# Mutating a minibinder against a Digenea GST N-terminal domain-containing protein

A phenylalanine on a loop was the landmark of this site on the target, a GST N-terminal domain-containing protein from Digenea. Beside it ran a helix of mixed charged and hydrophobic residues.

Target sequence: MGEVGDVVALPKHLKAGDPEPVIDENRYTLIAFRFCPFCDRVRLTLSCHKIDYDLVLVSLSDKPDWLLRLSPSGKVPLLLNKGDRLFESDLVMRFVDELRGPEASLLRICGADTFQQAADLAGKVGLLFLVNTKNALLVR

Starting binder: NLKEEAEEAYEEVRDLALEIIEKYKISFEEALAIIDFFTEFTGEPIDFDELSEEELENFLNKLKKAIKILQ

Predicted starting complex, target first:
Amino acid sequence: MGEVGDVVALPKHLKAGDPEPVIDENRYTLIAFRFCPFCDRVRLTLSCHKIDYDLVLVSLSDKPDWLLRLSPSGKVPLLLNKGDRLFESDLVMRFVDELRGPEASLLRICGADTFQQAADLAGKVGLLFLVNTKNALLVR
Amino acid sequence: NLKEEAEEAYEEVRDLALEIIEKYKISFEEALAIIDFFTEFTGEPIDFDELSEEELENFLNKLKKAIKILQ
Repeated sequence: MGEVGDVVALPKHLKAGDPEPVIDENRYTLIAFRFCPFCDRVRLTLSCHKIDYDLVLVSLSDKPDWLLRLSPSGKVPLLLNKGDRLFESDLVMRFVDELRGPEASLLRICGADTFQQAADLAGKVGLLFLVNTKNALLVR
Repeated sequence: NLKEEAEEAYEEVRDLALEIIEKYKISFEEALAIIDFFTEFTGEPIDFDELSEEELENFLNKLKKAIKILQ
């Protein structure tokens, strides 16, 4: 479990008056909010594919002015890639999911039954045994 | 503090999802299932400062159930 400050340091939320951070164009940068499942979806997808990225957190209640220049709607997640800006969590997640090629795509592999499989996995005693086994056992 | 408990529980659900993906070396298909469960479960961005005490209690109880399931 991660916590801000003492145990695991997350970047603080940037707000109005805070300067735009320096963006490394050779890396992906995700602009996000700490308590946002849409942002977390993208972060989990990045982690699954082992893709390095820089994380920038912004306040949604006191948005930095530079955020509105990059994202006119003021919404996150926003993925920055070599000057390109990708909006909308679904589109960002799909872009990230294909970075290792279409055969590695989680979305292409799992399809429409993904949520039912997650519910079945979460509801079962002995998750450790299921985690060590191919997903075909979970479907069965 | 109820708000702080709810914030910590939210992060624990997210961290458990990541831990399951990384520690137990599950397939990409299982990883996607866990990612989508978390997204569907929590819904939209949450401003814990704007939730009433009753809403915080209800959400915290949901998160505690999810933690128990994910452990």

In the starting model, binder E7, Y10, E11 and F48 surrounded that phenylalanine, target F35, while binder Y10 and R14 made polar contacts with target D40. All structures and binding changes here were computed, with nothing measured at the bench. Each mutant was made from the best binder so far, called the template, and compared with it.

## E to N at position 7, E to D at position 8

This pair was computed to be unfavorable and was dropped. Binder E7 had rested against target F35, whereas E8 had no stable partner. The mutant could not be placed reliably, so poorer coverage of F35 is only a possible cause.

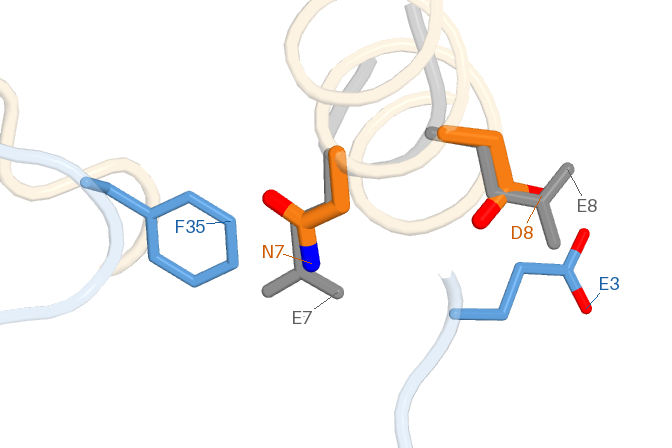
E to N at position 7 and E to D at position 8 on the template's pose, with old side chains gray, new ones orange, and target E3 and F35 blue. Only one of the repeated predictions is pictured each time, with dashes for its possible hydrogen bonds; the discussion ignores those that don't recur across predictions.

## D to N at position 15

Removing this charge was computed to be unfavorable, and the template stayed. Binder D15, in helix 1, had no lasting target contact and the mutant's placement was uncertain, leaving the result unexplained.

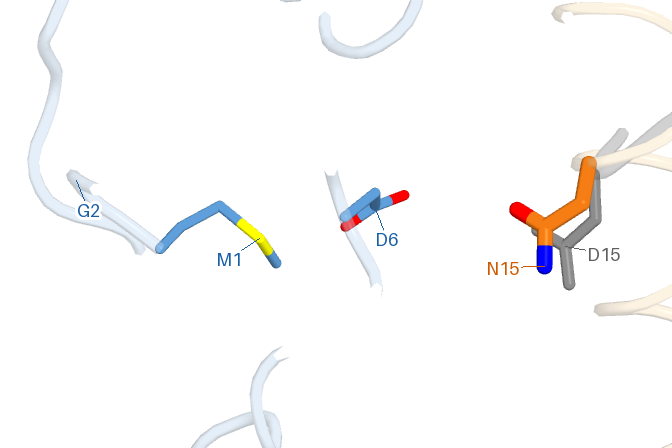
D to N at position 15, with target M1, G2 and D6.

## E to D at position 30, F to I at position 48

The prediction was unfavorable, so neither mutation was kept. Binder E30 had no steady partner, but loop residue F48 lay against target F35. Losing that aromatic pairing may have hurt, though no dependable model showed it.

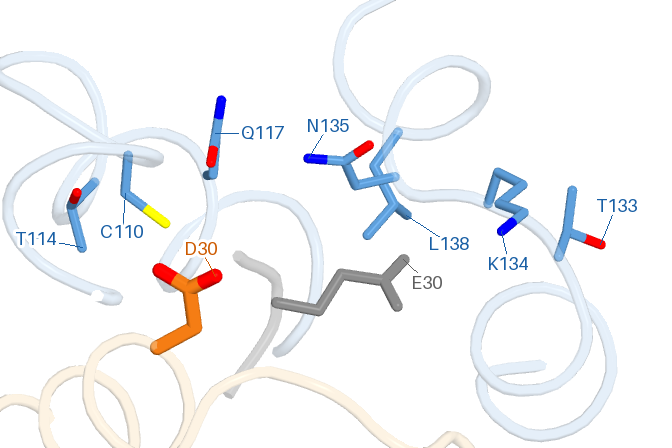
E to D at position 30 on the template's pose, with target residues including C110, Q117 and K134.

## E to D at position 11

Shortening this helix 1 acid was computed to be favorable, and the mutant became the template. D11 kept the salt bridge to target R34 but gave up contact with F35. The binder shifted, bringing its F38 against target L44. Plausibly, the shorter side chain satisfied R34 from a position that suited helix 2 better.

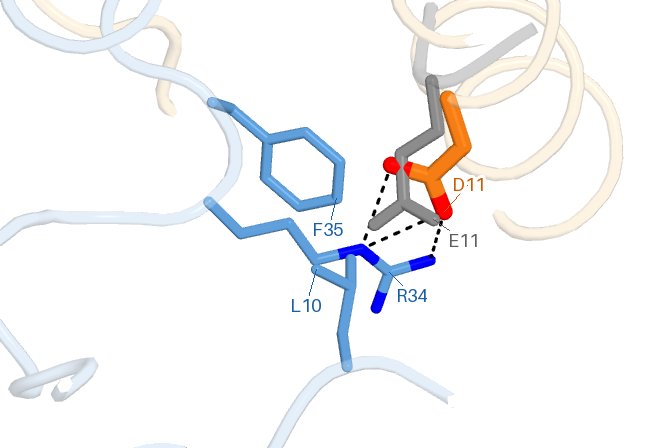
E to D at position 11 in the new pose, with target L10, R34 and F35.

## K to R at position 62

This swap came out as unfavorable in the computation and was discarded. Binder K62, in helix 3, had no regular partner, and R62 only grazed target T133. As the binder shifted, F28 and L32 gained target L44, but L32 left target L106 and C110, and binder F38 left target D40, apparently a poor trade.

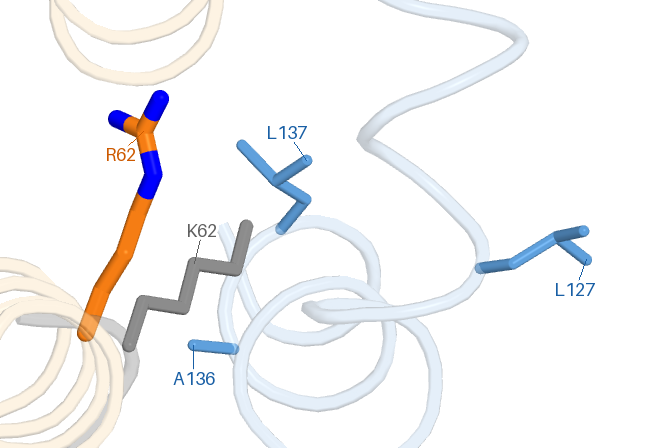
K to R at position 62, with target L127, A136 and L137.

## V to Y at position 13, I to E at position 34, F to W at position 48

Computed to be strongly unfavorable, this mutant was dropped. Binder I34 had touched target L130, F48 had touched F35, and V13 had no consistent contact. A charge facing leucine could be costly, but so could the bulkier rings, and no trustworthy pose emerged.

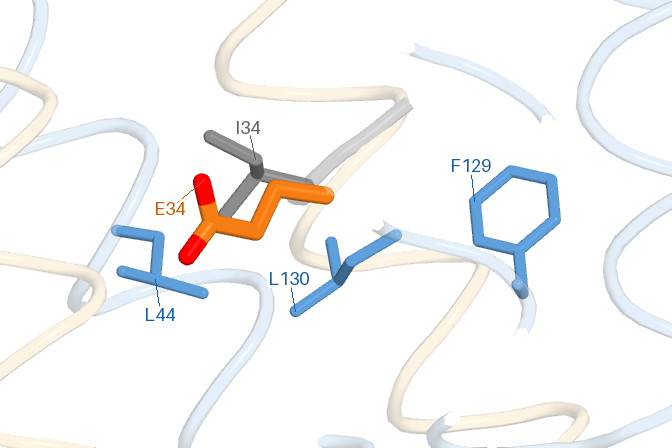
I to E at position 34 on the template's pose, with target L44, F129 and L130.

## F to Y at position 41, E to D at position 44

These mutations were computed to be unfavorable and were left behind. Binder position 41 still lacked a partner, and loop position 44 still brushed target P37 and F38. The cost may have come from a shift that separated binder L32 from target L106 and C110, and binder F38 from target L44.

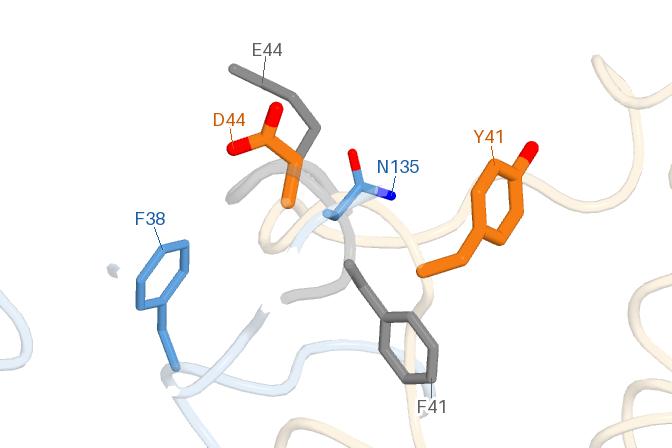
F to Y at position 41 and E to D at position 44 in the new pose, with target F38 and N135.

## I to V at position 34, I to Q at position 69

The computed effect was roughly neutral, so the template stood. Binder V34 still reached target L130, suggesting that a smaller hydrophobe sufficed. Q69 settled against target L127, where I69 had skimmed L128, perhaps offsetting the contacts that binder E29 and L32 lost with target C110 and L106.

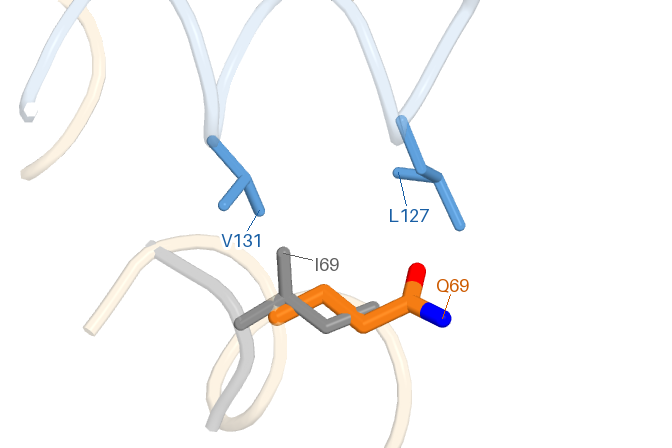
I to Q at position 69 in the mutant's pose, with target L127 and V131.

## A to M at position 33, I to A at position 35

A strongly unfavorable prediction ruled out this helix 2 pair. Binder A33 had sat against target A118, and I35 against R41 and L44. Methionine might have crowded one spot while alanine left a hollow at the other, but the mutant's pose was unresolved.

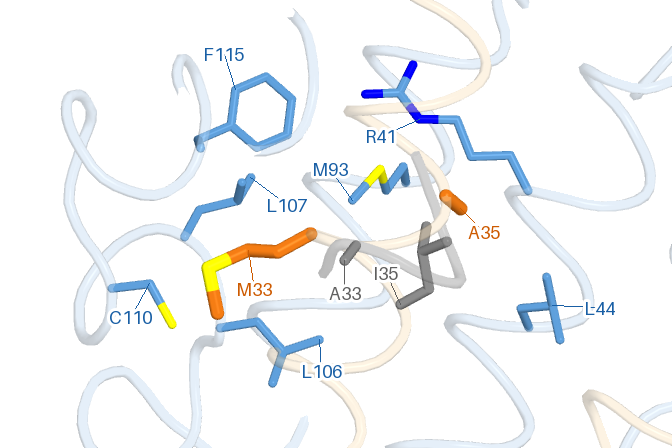
A to M at position 33 and I to A at position 35 on the template's pose, with target residues including R41, L44 and F115.

## L to G at position 63

Glycine here was computed to be unfavorable and was not kept. Neither residue held a target contact, but glycine may have loosened helix 3. In the shifted pose, binder A31 gained target L44, while binder L32 lost target L106 and C110 and binder F38 lost target D40.

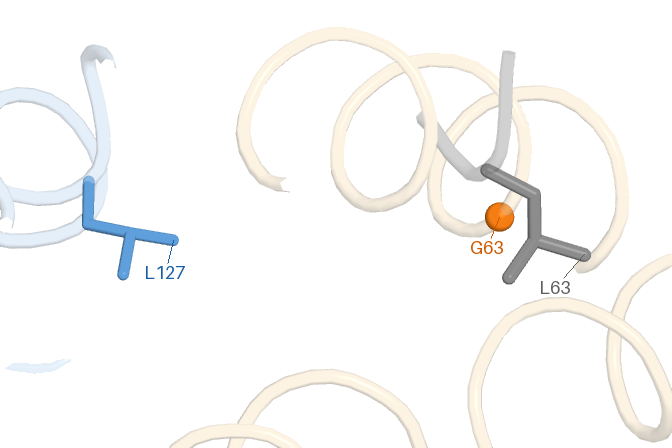
L to G at position 63, with target L127.

## F to D at position 38

This mutation was computed to be highly unfavorable, leaving the template unchanged. Binder F38 had covered target D40 and L44. Although the mutant could not be positioned with confidence, aspartate would be expected to repel D40 and offer little to the leucine.

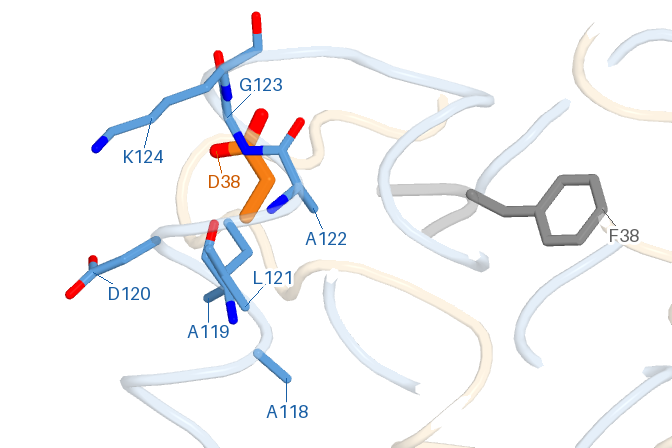
F to D at position 38 on the template's pose, with target A118 through K124.

## I to K at position 35

Lysine was strongly unfavorable in the prediction and was rejected. Binder I35 had nestled against target R41 and L44. No reliable pose was found, but a positive charge probably suited neither the arginine nor the leucine.

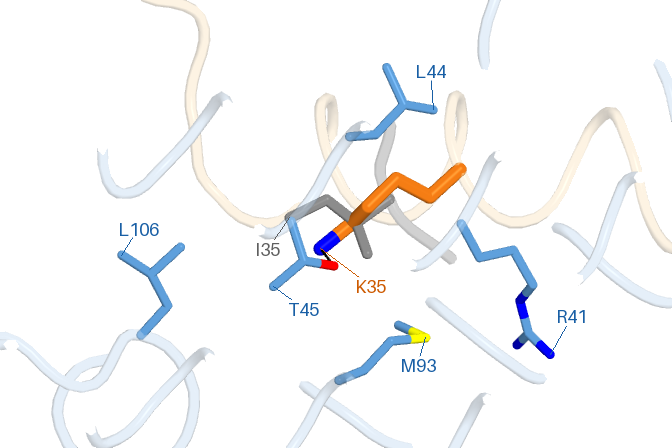
I to K at position 35, with target R41, L44, T45, M93 and L106.

## R to K at position 14

This mutant was computed to be strongly unfavorable and was set aside. Binder R14 had formed a salt bridge with target D40 and a hydrogen bond to the R34 backbone, despite lying near target R43. The mutant's placement was uncertain. Since lysine kept the charge, arginine's reach and branched hydrogen-bonding group probably mattered.

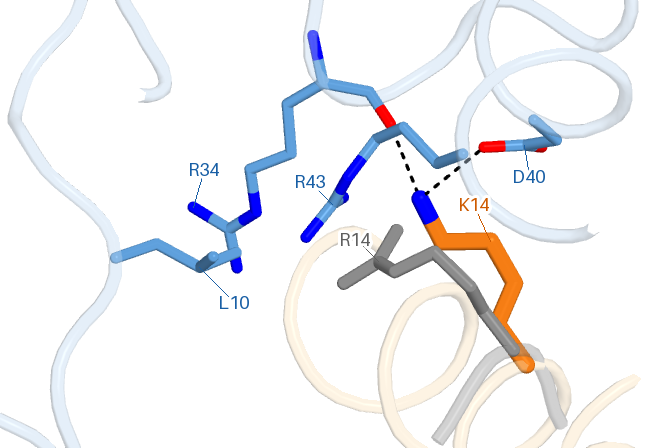
R to K at position 14, with target L10, R34, D40 and R43.

## F to H at position 38, E to K at position 40

Together these were computed to be strongly favorable, and both entered the template. Binder H38 kept a ring against target D40 and L44 and added a hydrogen bond to D40. K40 lay against target A119, where E40 had only skimmed A119 and G123. Elsewhere, binder Y24 gained target L137 and L138, and binder E30 formed a salt bridge with target R140. Histidine seems well suited to this half-polar patch, but neither mutation was tested alone.

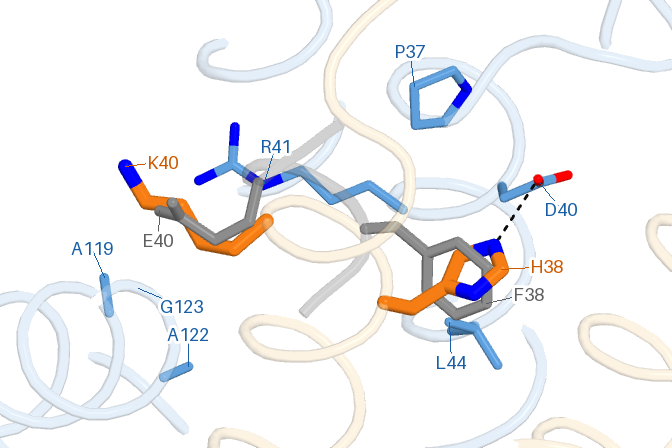
F to H at position 38 and E to K at position 40, with target residues including D40, L44 and A119.

## D to N at position 15, revisited

This time the mutation was computed to be about neutral, and it was not adopted. Unlike D15, binder N15 grazed target V7. Gains, including a restored salt bridge from binder R14 to target D40, may have balanced losses at target A119, L127 and V131. The predicted effect evidently depended on the template.

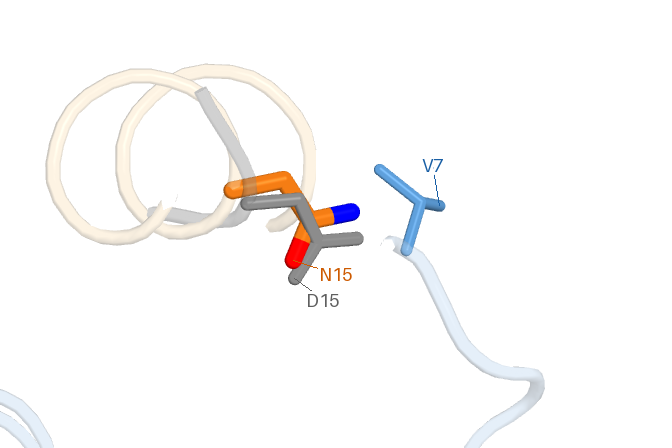
D to N at position 15, with target V7.

## E to Q at position 30, T to E at position 39, Q to E at position 71

The computed outcome was strongly unfavorable, and the template was retained. Binder Q30 lost the glutamate's salt bridge to target R140 and its contact with L137, merely brushing A118. Position 39 lost light contacts with target P37 and R41, as did position 71 with K134. The binder shifted, and its K65 and L70 left target L127 and L130. The salt bridge is one suspect among several.

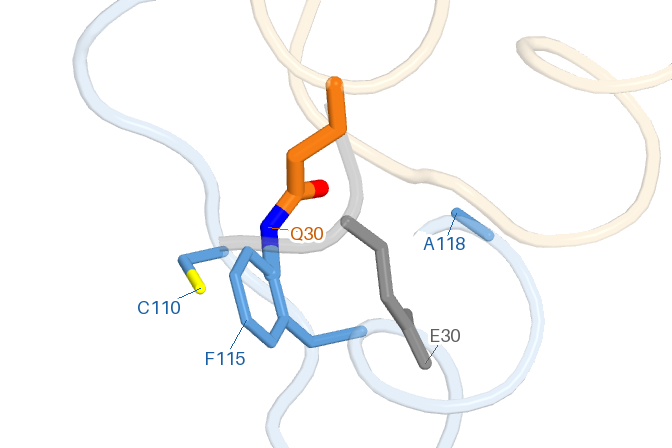
E to Q at position 30 in the new pose, with target C110, F115 and A118.

## Y to E at position 10, E to V at position 30

This pair was computed to be very unfavorable and was discarded. Binder Y10 had leaned on target F35 and hydrogen-bonded to D40 and the C36 backbone, while binder E30 had engaged target L137 and R140. The mutant had no credible pose. Either an acid facing D40 or the loss of R140's partner could have been responsible.

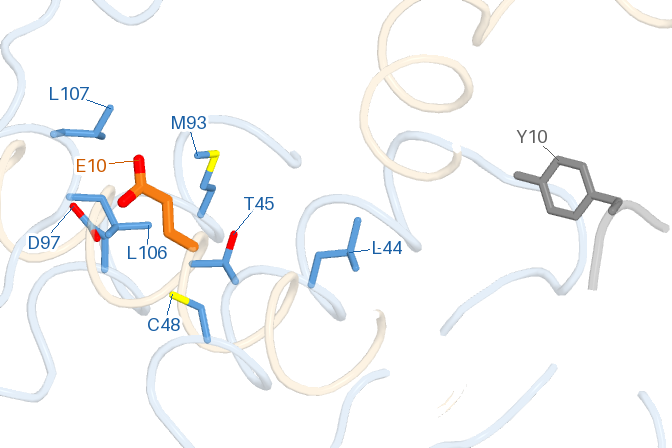
Y to E at position 10 on the template's pose, with target residues including L44, C48 and L106.

## L to K at position 18, D to K at position 36, T to V at position 42

This combination was computed to be favorable and was carried forward. Binder position 18 moved from target L44 to the more polar S47, position 36 kept target F115 but lost A119, and position 42 stayed on target P37. Binder A17 took up L44, E22 reached S47, and R14 regained its salt bridge to target D40. These gains may have outweighed lost packing at target F129 and L127, though no single mutation can be credited.

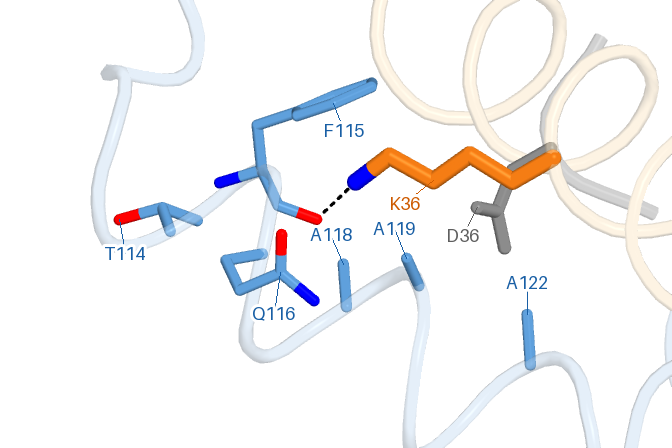
D to K at position 36, with target residues including F115 and A119.

## The final design and what the predictions favor

That last mutant was the best overall, with predicted binding far more favorable than the start's. Its new residues were D11, K18, K36, H38, K40 and V42.

Final binder: NLKEEAEEAYDEVRDLAKEIIEKYKISFEEALAIIKFHTKFVGEPIDFDELSEEELENFLNKLKKAIKILQ

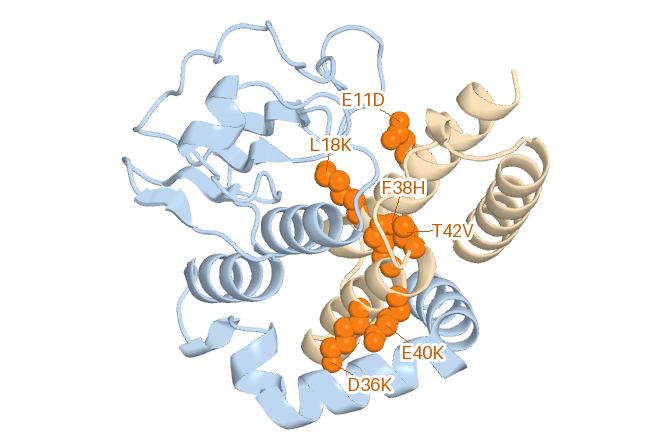
The final complex, with the target pale blue, the binder pale orange and the mutated side chains as orange spheres.

The predictions favored a binder that surrounded target D40 with hydrogen-bonding partners: Y10, R14 and H38. Single mutations supported arginine over lysine at binder position 14, aspartate over glutamate at 11, a hydrophobe over lysine at 35, and a ring over an acid at 38.

Combined mutations and modelled contacts gave weaker support for aromatics at binder positions 10 and 48 around target F35, glutamate at 30 facing target R140, and isoleucine or valine at 34 against target L130. The predictions argued against charging those hydrophobic contacts, placing an acid opposite target D40, putting glycine at binder position 63, and shifting binder L32 away from target C110.